Researcher: The target is the hydrogenase maturation factor HypA, from Archaea.

Target sequence: MHEYGVAMEVYKAVMDAASKNDAIRVISIYLELGELTHINSEQLSFCFEIIAKESLAEGADLNIMQIPPTIKCKCGYEGVLDSHNSSNCDDTKQYRALSDLALSIVCPECENSLPGLISGREINVRDIKIEVGENA

Starting minibinder sequence: PPPPFALEYDEETGMWYLIFRREDGSVDIVAATEGDGIIISVNLEFTPEQRRIARELIEEMRRRRNQ

This is the structural model for those sequences.
């Protein structure tokens, strides 16, 4: 995954929202990042910092919320994929290989091999905190 | 029908909130004051008229913060 390209997409979304709201500075950014994207949060933040230099978003805090994968099956099952087991073991390294994660996408109730994925691939700017001028 | 937009003040945080109540009863937080800044929700799907109303209410919210 190209963290730089993702950071550019984030930057464009932030700047569009900032301009629509007459921002003079972007203070904070709140990003939803799906776990299935396998994007390194620290690398993404570093790339964003470079991209945002000399813009309204320079120095803005990039707050990243990790979004776990969730599924919905035709059988009626709806739940988070594998995240319910994270409290009991350190098996998060099983998610480090995408092929291993793909093998775990099976409905636990009906053994449907391809339930509907409803979350886990997001790259969404949810909110920004901006400063607006008093001169309006 | 109930108005979709409302300005609400939370005394515990000292923050003003602009909320949007959808027909299914769910509530979106459109904007909020925080310190000298304004938190804005991105990618809310509004009609052009709703965006105009939201922008006017965000400006009103900013004025109330300064009082």
């Amino acid at each position: 995954m190209h963290e730089y390209g993702v950071a550019m997409e984030v930057y464009k979304a932030v700047m569009d929202a900032a301009s629509k709201n007459d921002a003079i500075r972007v203070i904070s950014i709140y990003l939803e990042l799906g776990e299935l994207t396998h994007i390194n949060s620290e690398q993404l933040s570093f790339c964003f910092e470079i991209i945002a230099k000399e813009s309204l978003a320079e120095g803005a805090d990039l707050n990243i919320m990790q979004i776990p994968p969730t599924i919905k099956c035709k059988c009626g099952y709806e739940g988070v994929l594998d995240s319910h087991n994270s409290s009991n073991c350190d098996d998060t390294k099983q998610y480090r290989a995408l092929s291993d994660l793909a093998l775990s996408i099976v409905c636990p109730e009906c053994e449907n091999s391809l339930p509907g994925l409803i979350s886990g691939r997001e790259i969404n700017v949810r909110d920004i905190k901006i400063e607006v001028g008093e001169n309006a | 029908p109930p108005p979709p937009f409302a300005l609400e003040y939370d005394e515990e945080t000292g923050m003003w909130y602009l909320i949007f109540r959808r027909e299914d009863g769910s509530v979106d937080i459109v904007a909020a004051t925080e310190g000298d800044g304004i938190i804005i929700s991105v990618n809310l799907e509004f009609t052009p008229e709703q965006r105009r109303i939201a922008r006017e209410l965000i400006e009103e919210m900013r004025r109330r913060r300064n009082q």

All structures and binding outcomes here are computed predictions, not laboratory measurements.

The first trial is Arg51Gln, in the binder's first helix, where the arginine has no steady contact with the target. What happens?

Modeller: Predicted binding is essentially unchanged, so the starting design remains the baseline. Gln51 makes no steady contact either, though the pose shifts. Binder Ile38 moves its backbone hydrogen bond from target Ile130 to Val132, binder Ile39 meets target Ile27, and binder Glu34 lets go of target Lys129. These changes may roughly cancel.

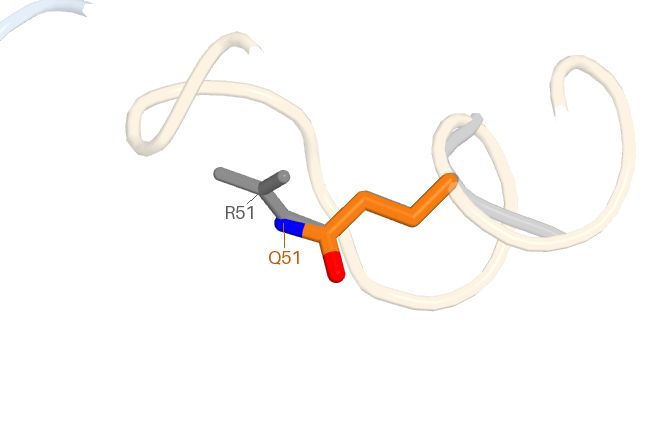
Arg51Gln, with the old binder laid onto the new pose, the old side chain gray and the new one orange; target residues, blue in close-ups, are too distant to appear here. These views use one predicted model apiece and draw its polar contacts as dashes; the text follows the consensus of the predictions, so the two can differ.

Researcher: Binder Ile38, in the fourth strand, forms a backbone hydrogen bond with target Ile130. What does Ile38Asp do?

Modeller: It makes a far poorer predicted binder, with no reliable placement on the target. Aspartate is charged and poorly suited to strands, so it may unsettle the pairing between the binder's strand and the target's.

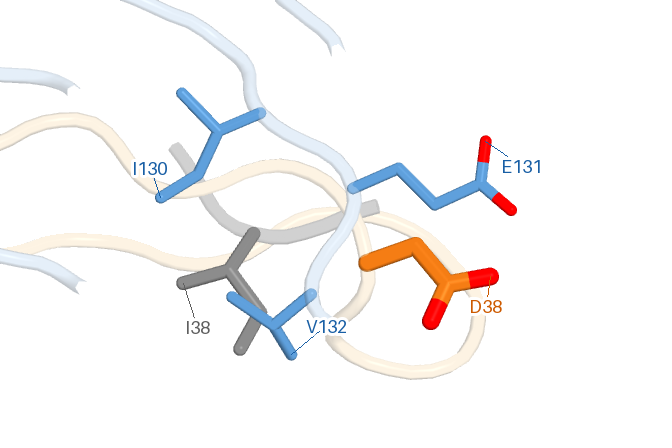
Ile38Asp laid onto the earlier pose, with target Ile130, Glu131 and Val132.

Researcher: Next is Ile38Asp/Ile40Lys/Arg55His. Binder Ile38 pairs with target Ile130, while binder Ile40 pairs with target Ile128 and rests against Asn21 and Ile130. Binder Arg55 forms a salt bridge with target Asp22. How does this fare?

Modeller: Predicted binding is greatly reduced, and no dependable complex emerges. Ile38Asp does that alone, so this trial says little about the other two mutations.

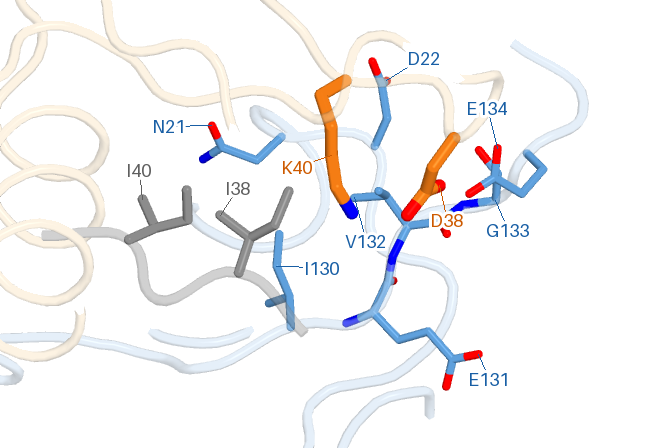
Ile38Asp/Ile40Lys laid onto the earlier pose, with target Asn21, Asp22 and Ile130 through Glu134.

Researcher: What about Ser41Pro, at the end of the binder's fourth strand? The serine hydrogen-bonds to target Asp127.

Modeller: The calculation favors it, and it becomes the baseline. Pro41 only grazes target Arg126 and Asp127, and binder Asn43 loses its hydrogen bond to the backbone of target Val125. However, binder Ile40 now packs against target Ile128, and binder Arg51 against target Lys20. Proline restricts the backbone, which may hold its neighbours in a shape that fits the target.

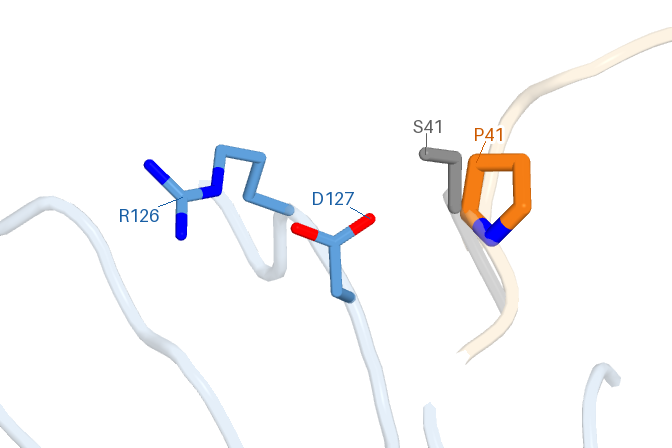
Ser41Pro beside target Arg126 and Asp127.

Researcher: Now Glu34Asp/Ile58Phe/Arg62Gly. In the binder's third strand, Glu34 meets target Lys129 through packing, a salt bridge and a backbone hydrogen bond. In the binder's helix, Ile58 brushes target Asn21, and Arg62 lies against target Val132 and Glu134, forming a salt bridge with the latter. What is the result?

Modeller: Predicted binding is much weaker. Asp34 retains only the salt bridge, and neither Phe58 nor Gly62 holds a steady contact. Binder Arg51 gains a hydrogen bond to target Asn21, while binder Arg55 loses one to the backbone of target Lys20. Glycine removes the Arg62 contacts and may loosen the helix, but this trial cannot separate the three mutations.

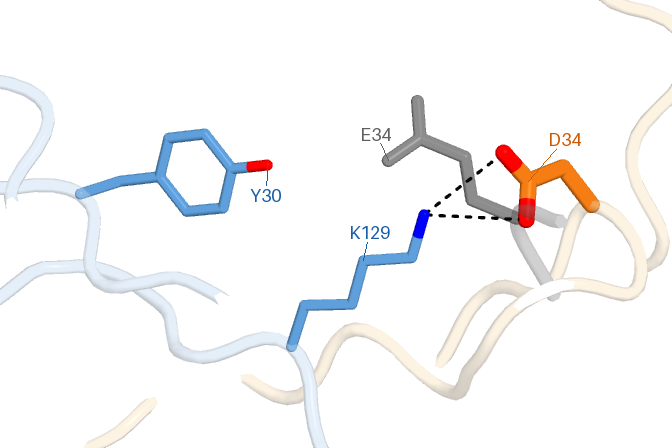
Glu34Asp with target Tyr30 and Lys129.

Researcher: Binder Pro41 has only a light touch on target Arg126 and Asp127. What follows from Pro41Gly?

Modeller: It is strongly disfavored by the calculation. Glycine grazes the same residues, but packing is lost between binder Ile40 and target Ile128, binder Arg51 and target Lys20, and binder Arg62 and target Glu134. Arg62 does gain a hydrogen bond to the backbone of target Gly133. Since proline is preferred over both serine and glycine, rigidity probably matters more here than direct contact.

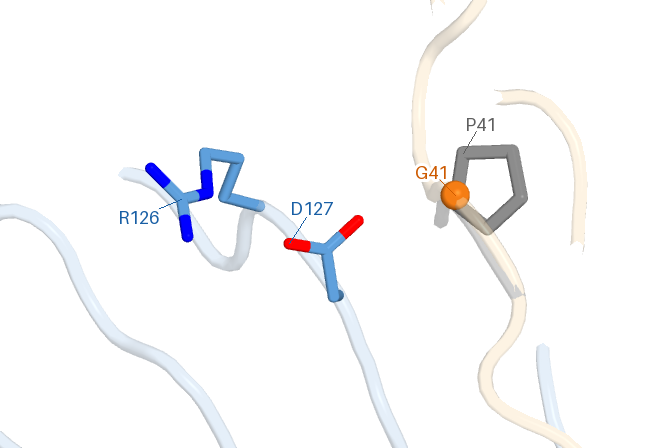
Pro41Gly next to target Arg126 and Asp127.

Researcher: And Glu34Phe/Ile38Gln/Ile40Gln? Binder Glu34 holds target Lys129, and the two isoleucines pair with target Ile130 and Ile128, with Ile40 also packing against both and against target Asn21.

Modeller: This is expected to hurt badly, and the binder has no convincing docked position. Losing a salt bridge while putting polar side chains on a hydrophobic strand could explain it, though no single mutation can be blamed.

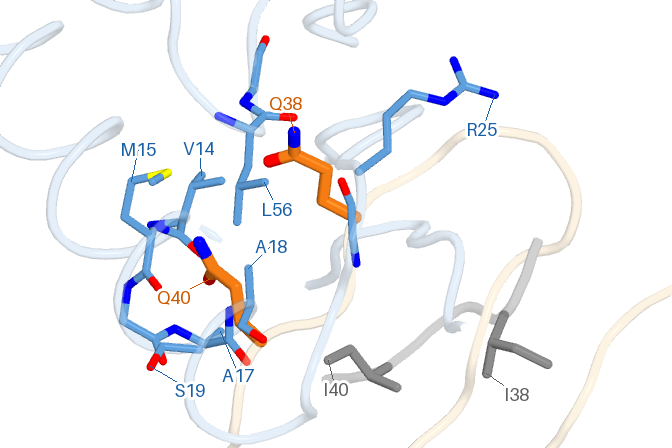
Ile38Gln/Ile40Gln laid onto the earlier pose, with target residues including Val14 through Ser19, Ile24 and Arg25.

Researcher: Binder Arg51 rests against target Lys20 in this baseline. How does Arg51Lys compare?

Modeller: Predicted binding is reduced. Lys51 finds no steady partner, binder Arg55 loses its hydrogen bond to the backbone of target Lys20, and binder Arg62 stops packing against target Glu134. The charge is the same, so arginine's reach or broad, flat end may be what counts.

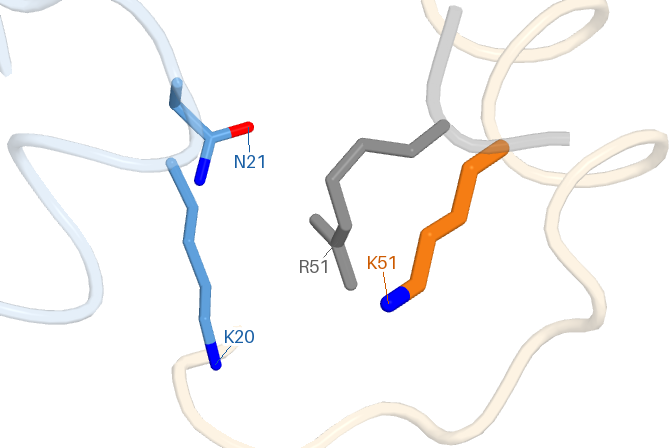
Arg51Lys with target Lys20 and Asn21.

Researcher: What does Glu34Asp do alone? The binder's glutamate has packing, a salt bridge and a backbone hydrogen bond with target Lys129.

Modeller: It leaves predicted binding about level, and the baseline keeps Glu34. Aspartate preserves just the salt bridge, so the other contacts seem dispensable. The large loss with Glu34Asp/Ile58Phe/Arg62Gly therefore probably involves one or both helix mutations.

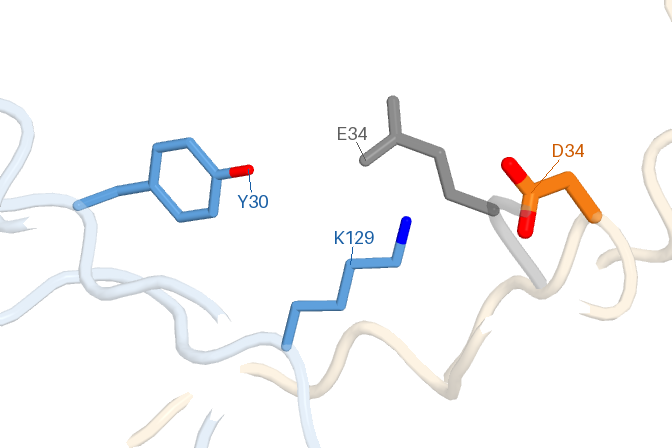
Glu34Asp beside target Tyr30 and Lys129.

Researcher: Glu59, in the binder's helix, skims target Gly133, Glu134 and Asn135. What happens with Glu59Arg?

Modeller: Predicted binding is improved, and Arg59 joins Pro41 in the baseline. It forms a salt bridge with target Asp22, and binder Arg62 gains a hydrogen bond to the backbone of target Val132. With the target's Asp22 and Glu134 both nearby, a positive side chain plausibly suits this spot better than a negative one.

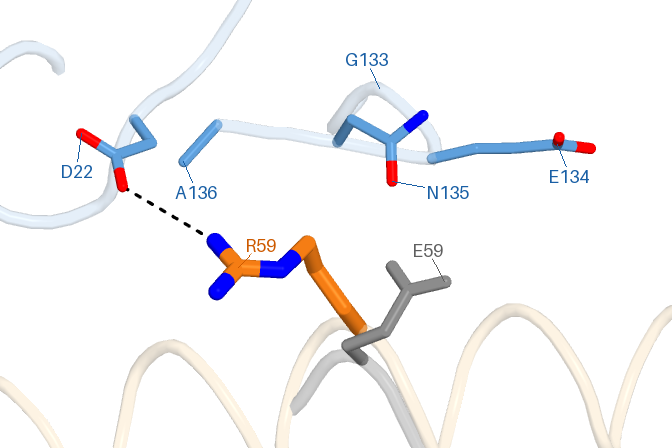
Glu59Arg with target Asp22 and Gly133 through Ala136.

Researcher: Next is Val42Asp, in the loop after the binder's fourth strand. The valine nestles against target Ala17 and Val125 through Ile128, with a backbone hydrogen bond to Arg126. What is predicted?

Modeller: A much poorer predicted binder, whose position on the target is uncertain. The likely reason is the cost of taking a charged group out of water and pressing it against the target's nonpolar Ala17, Val125 and Ile128.

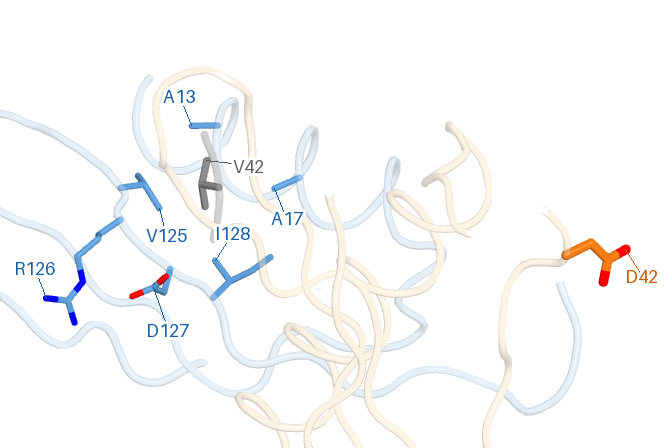
Val42Asp laid onto the earlier pose, with target Ala13, Ala17 and Val125 through Ile128.

Researcher: How about Ala32Tyr/Ile39Val/Ile40Val? Ala32, in the binder's third strand, has no steady target contact. Binder Ile39 lies against target Asp127 and Lys129, and binder Ile40 against target Asn21, Ile128 and Ile130, pairing with the Ile128 backbone.

Modeller: Together they strengthen predicted binding, and all three enter the baseline. Both valines keep the isoleucines' contacts, Tyr32 has no steady target partner, and binder Val42 stops packing against target Ile128. The contacts do not explain the gain, and no mutation can be credited alone. Valine does preserve the branched, hydrophobic character that suits a strand.

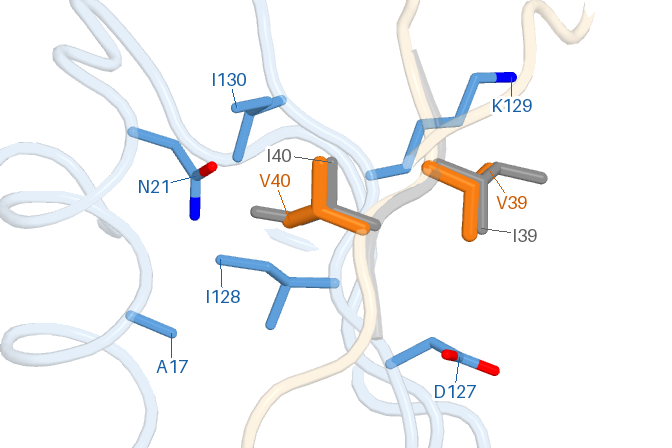
Ile39Val/Ile40Val with target Ala17, Asn21 and Asp127 through Ile130.

Researcher: Asp36, in a binder loop, forms a salt bridge with target Lys129. What comes of Asp36Ser?

Modeller: There is no appreciable change in predicted binding, so Asp36 stays. Serine makes no lasting contact, but binder Glu34 now packs against target Lys129, which may offset the lost salt bridge.

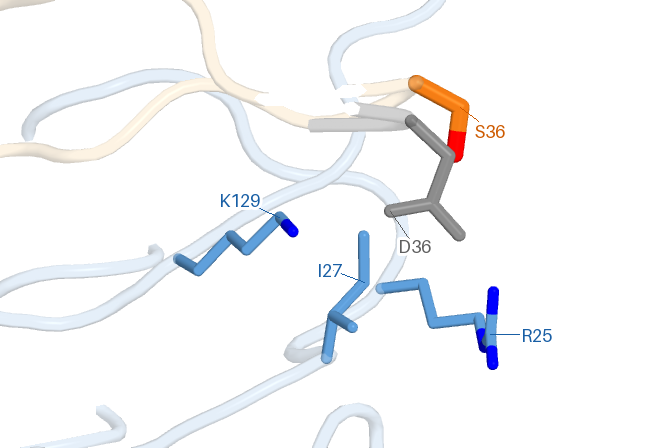
Asp36Ser with target Arg25, Ile27 and Lys129.

Researcher: Now Glu34Asp/Val40Pro/Arg59Gln. Binder Glu34 has a backbone hydrogen bond to target Lys129. Binder Val40 pairs with target Ile128 and packs against it, Asn21 and Ile130. Binder Arg59 has a salt bridge to target Asp22 and a hydrogen bond to the backbone of target Asn135. How does it turn out?

Modeller: The calculation heavily disfavors it and gives no trustworthy pose. Proline lacks the backbone amide hydrogen used in strand pairing, so it could be disruptive at position 40, which pairs with the target as position 41 does not. Glutamine also removes the charge at position 59, and the effects cannot be separated.

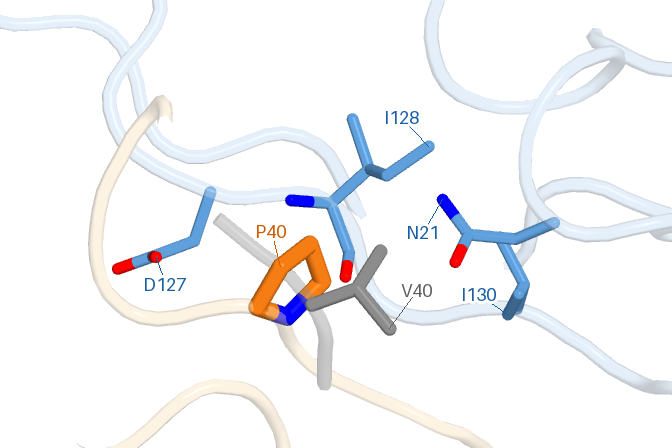
Val40Pro laid onto the earlier pose, with target Asn21, Asp127, Ile128 and Ile130.

Researcher: Binder Val39 sits against target Asp127 and Lys129. What does Val39Phe do?

Modeller: It weakens predicted binding. The ring keeps contact with target Lys129 and reaches Tyr30, but leaves Asp127. A compact, branched side chain such as valine or isoleucine probably fits across the paired strands better.

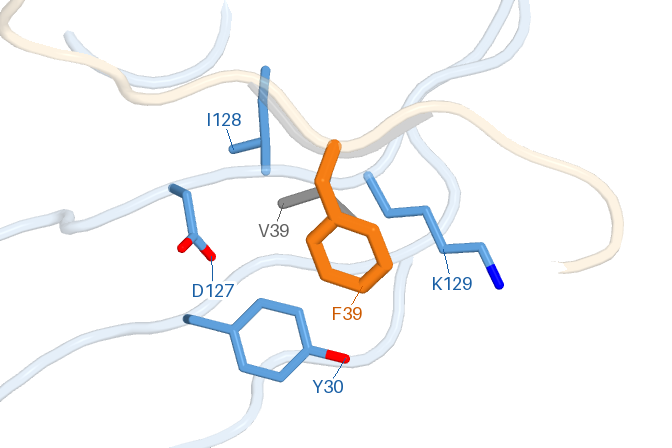
Val39Phe with target Tyr30, Asp127, Ile128 and Lys129.

Researcher: What about Arg51Lys on the present baseline? The binder's arginine packs against target Lys20, bringing two positive charges close together.

Modeller: Again it is expected to hurt. Lys51 has no steady contact, and packing disappears between binder Arg55 and target Asp22, and between binder Ile58 and target Val132. Both lysine trials lose contacts further along the helix, suggesting that Arg51 helps seat it despite the like charge. Glutamine's neutral result comes from the starting design, where Arg51 lacks this contact.

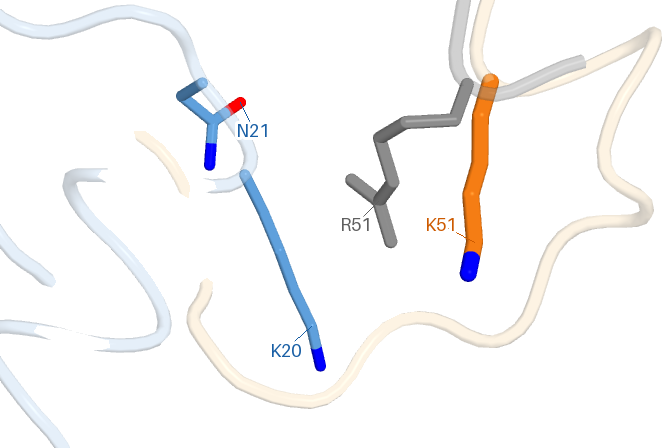
Arg51Lys near target Lys20 and Asn21.

Researcher: Arg63, in the binder's helix, just reaches target Glu134. What is the effect of Arg63Asn?

Modeller: Predicted binding is about the same, and the baseline stands. Asn63 makes no steady contact, so the arginine's glancing touch probably contributes little.

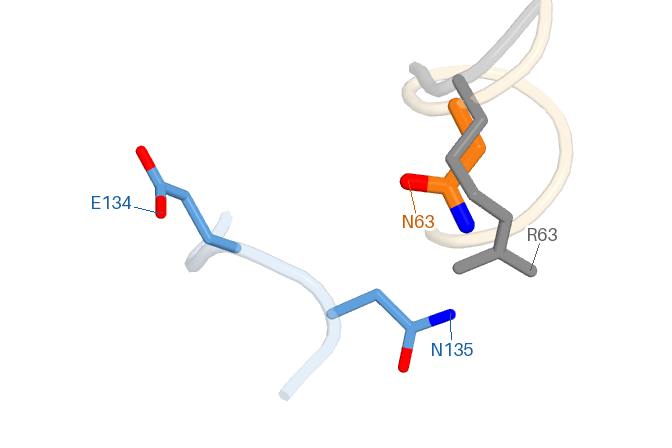
Arg63Asn with target Glu134 and Asn135.

Researcher: Which design is best overall?

Modeller: The one carrying Ala32Tyr/Ile39Val/Ile40Val/Ser41Pro/Glu59Arg. It is a far better predicted binder than the starting design, and its interface is modelled with confidence.

Final sequence: PPPPFALEYDEETGMWYLIFRREDGSVDIVAYTEGDGIVVPVNLEFTPEQRRIARELIREMRRRRNQ

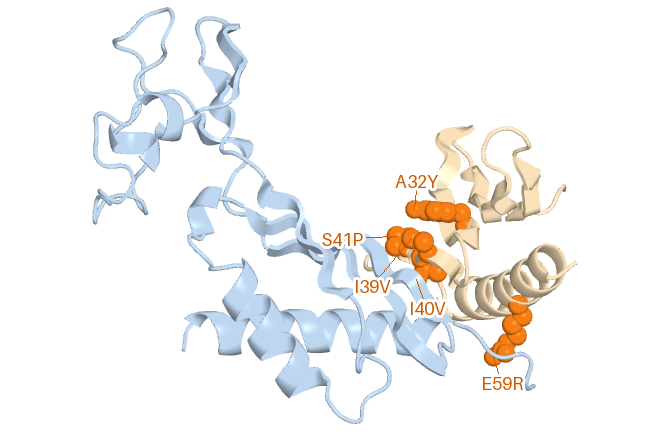
The whole final complex, with the target pale blue, the binder pale orange and the side chains that differ from the start as orange spheres.

Researcher: What does this target want from a binder?

Modeller: The predictions favor a strand that pairs with the target's own, with backbone hydrogen bonds from binder positions 38, 40 and 42 to target Ile130, Ile128 and Arg126. They favor branched hydrophobic side chains along this stretch: isoleucine at 38, valine or isoleucine at 39 and 40, and valine at 42. Proline is preferred at 41, probably for its stiffness.

They also favor arginines along the binder's helix, with Arg51 against target Lys20, Arg55 and Arg59 at target Asp22, and Arg62 at target Val132 and Glu134. The case for Arg55 and Arg62 is less direct, since neither is mutated alone. Binder positions 34, 36 and 63 appear more forgiving, accepting aspartate, serine and asparagine respectively.

The calculations argue against aspartate at binder position 38 or 42, phenylalanine at 39, glycine at 41 and lysine at 51. They also disfavor combinations that put lysine, glutamine or proline at 40, or glycine at 62.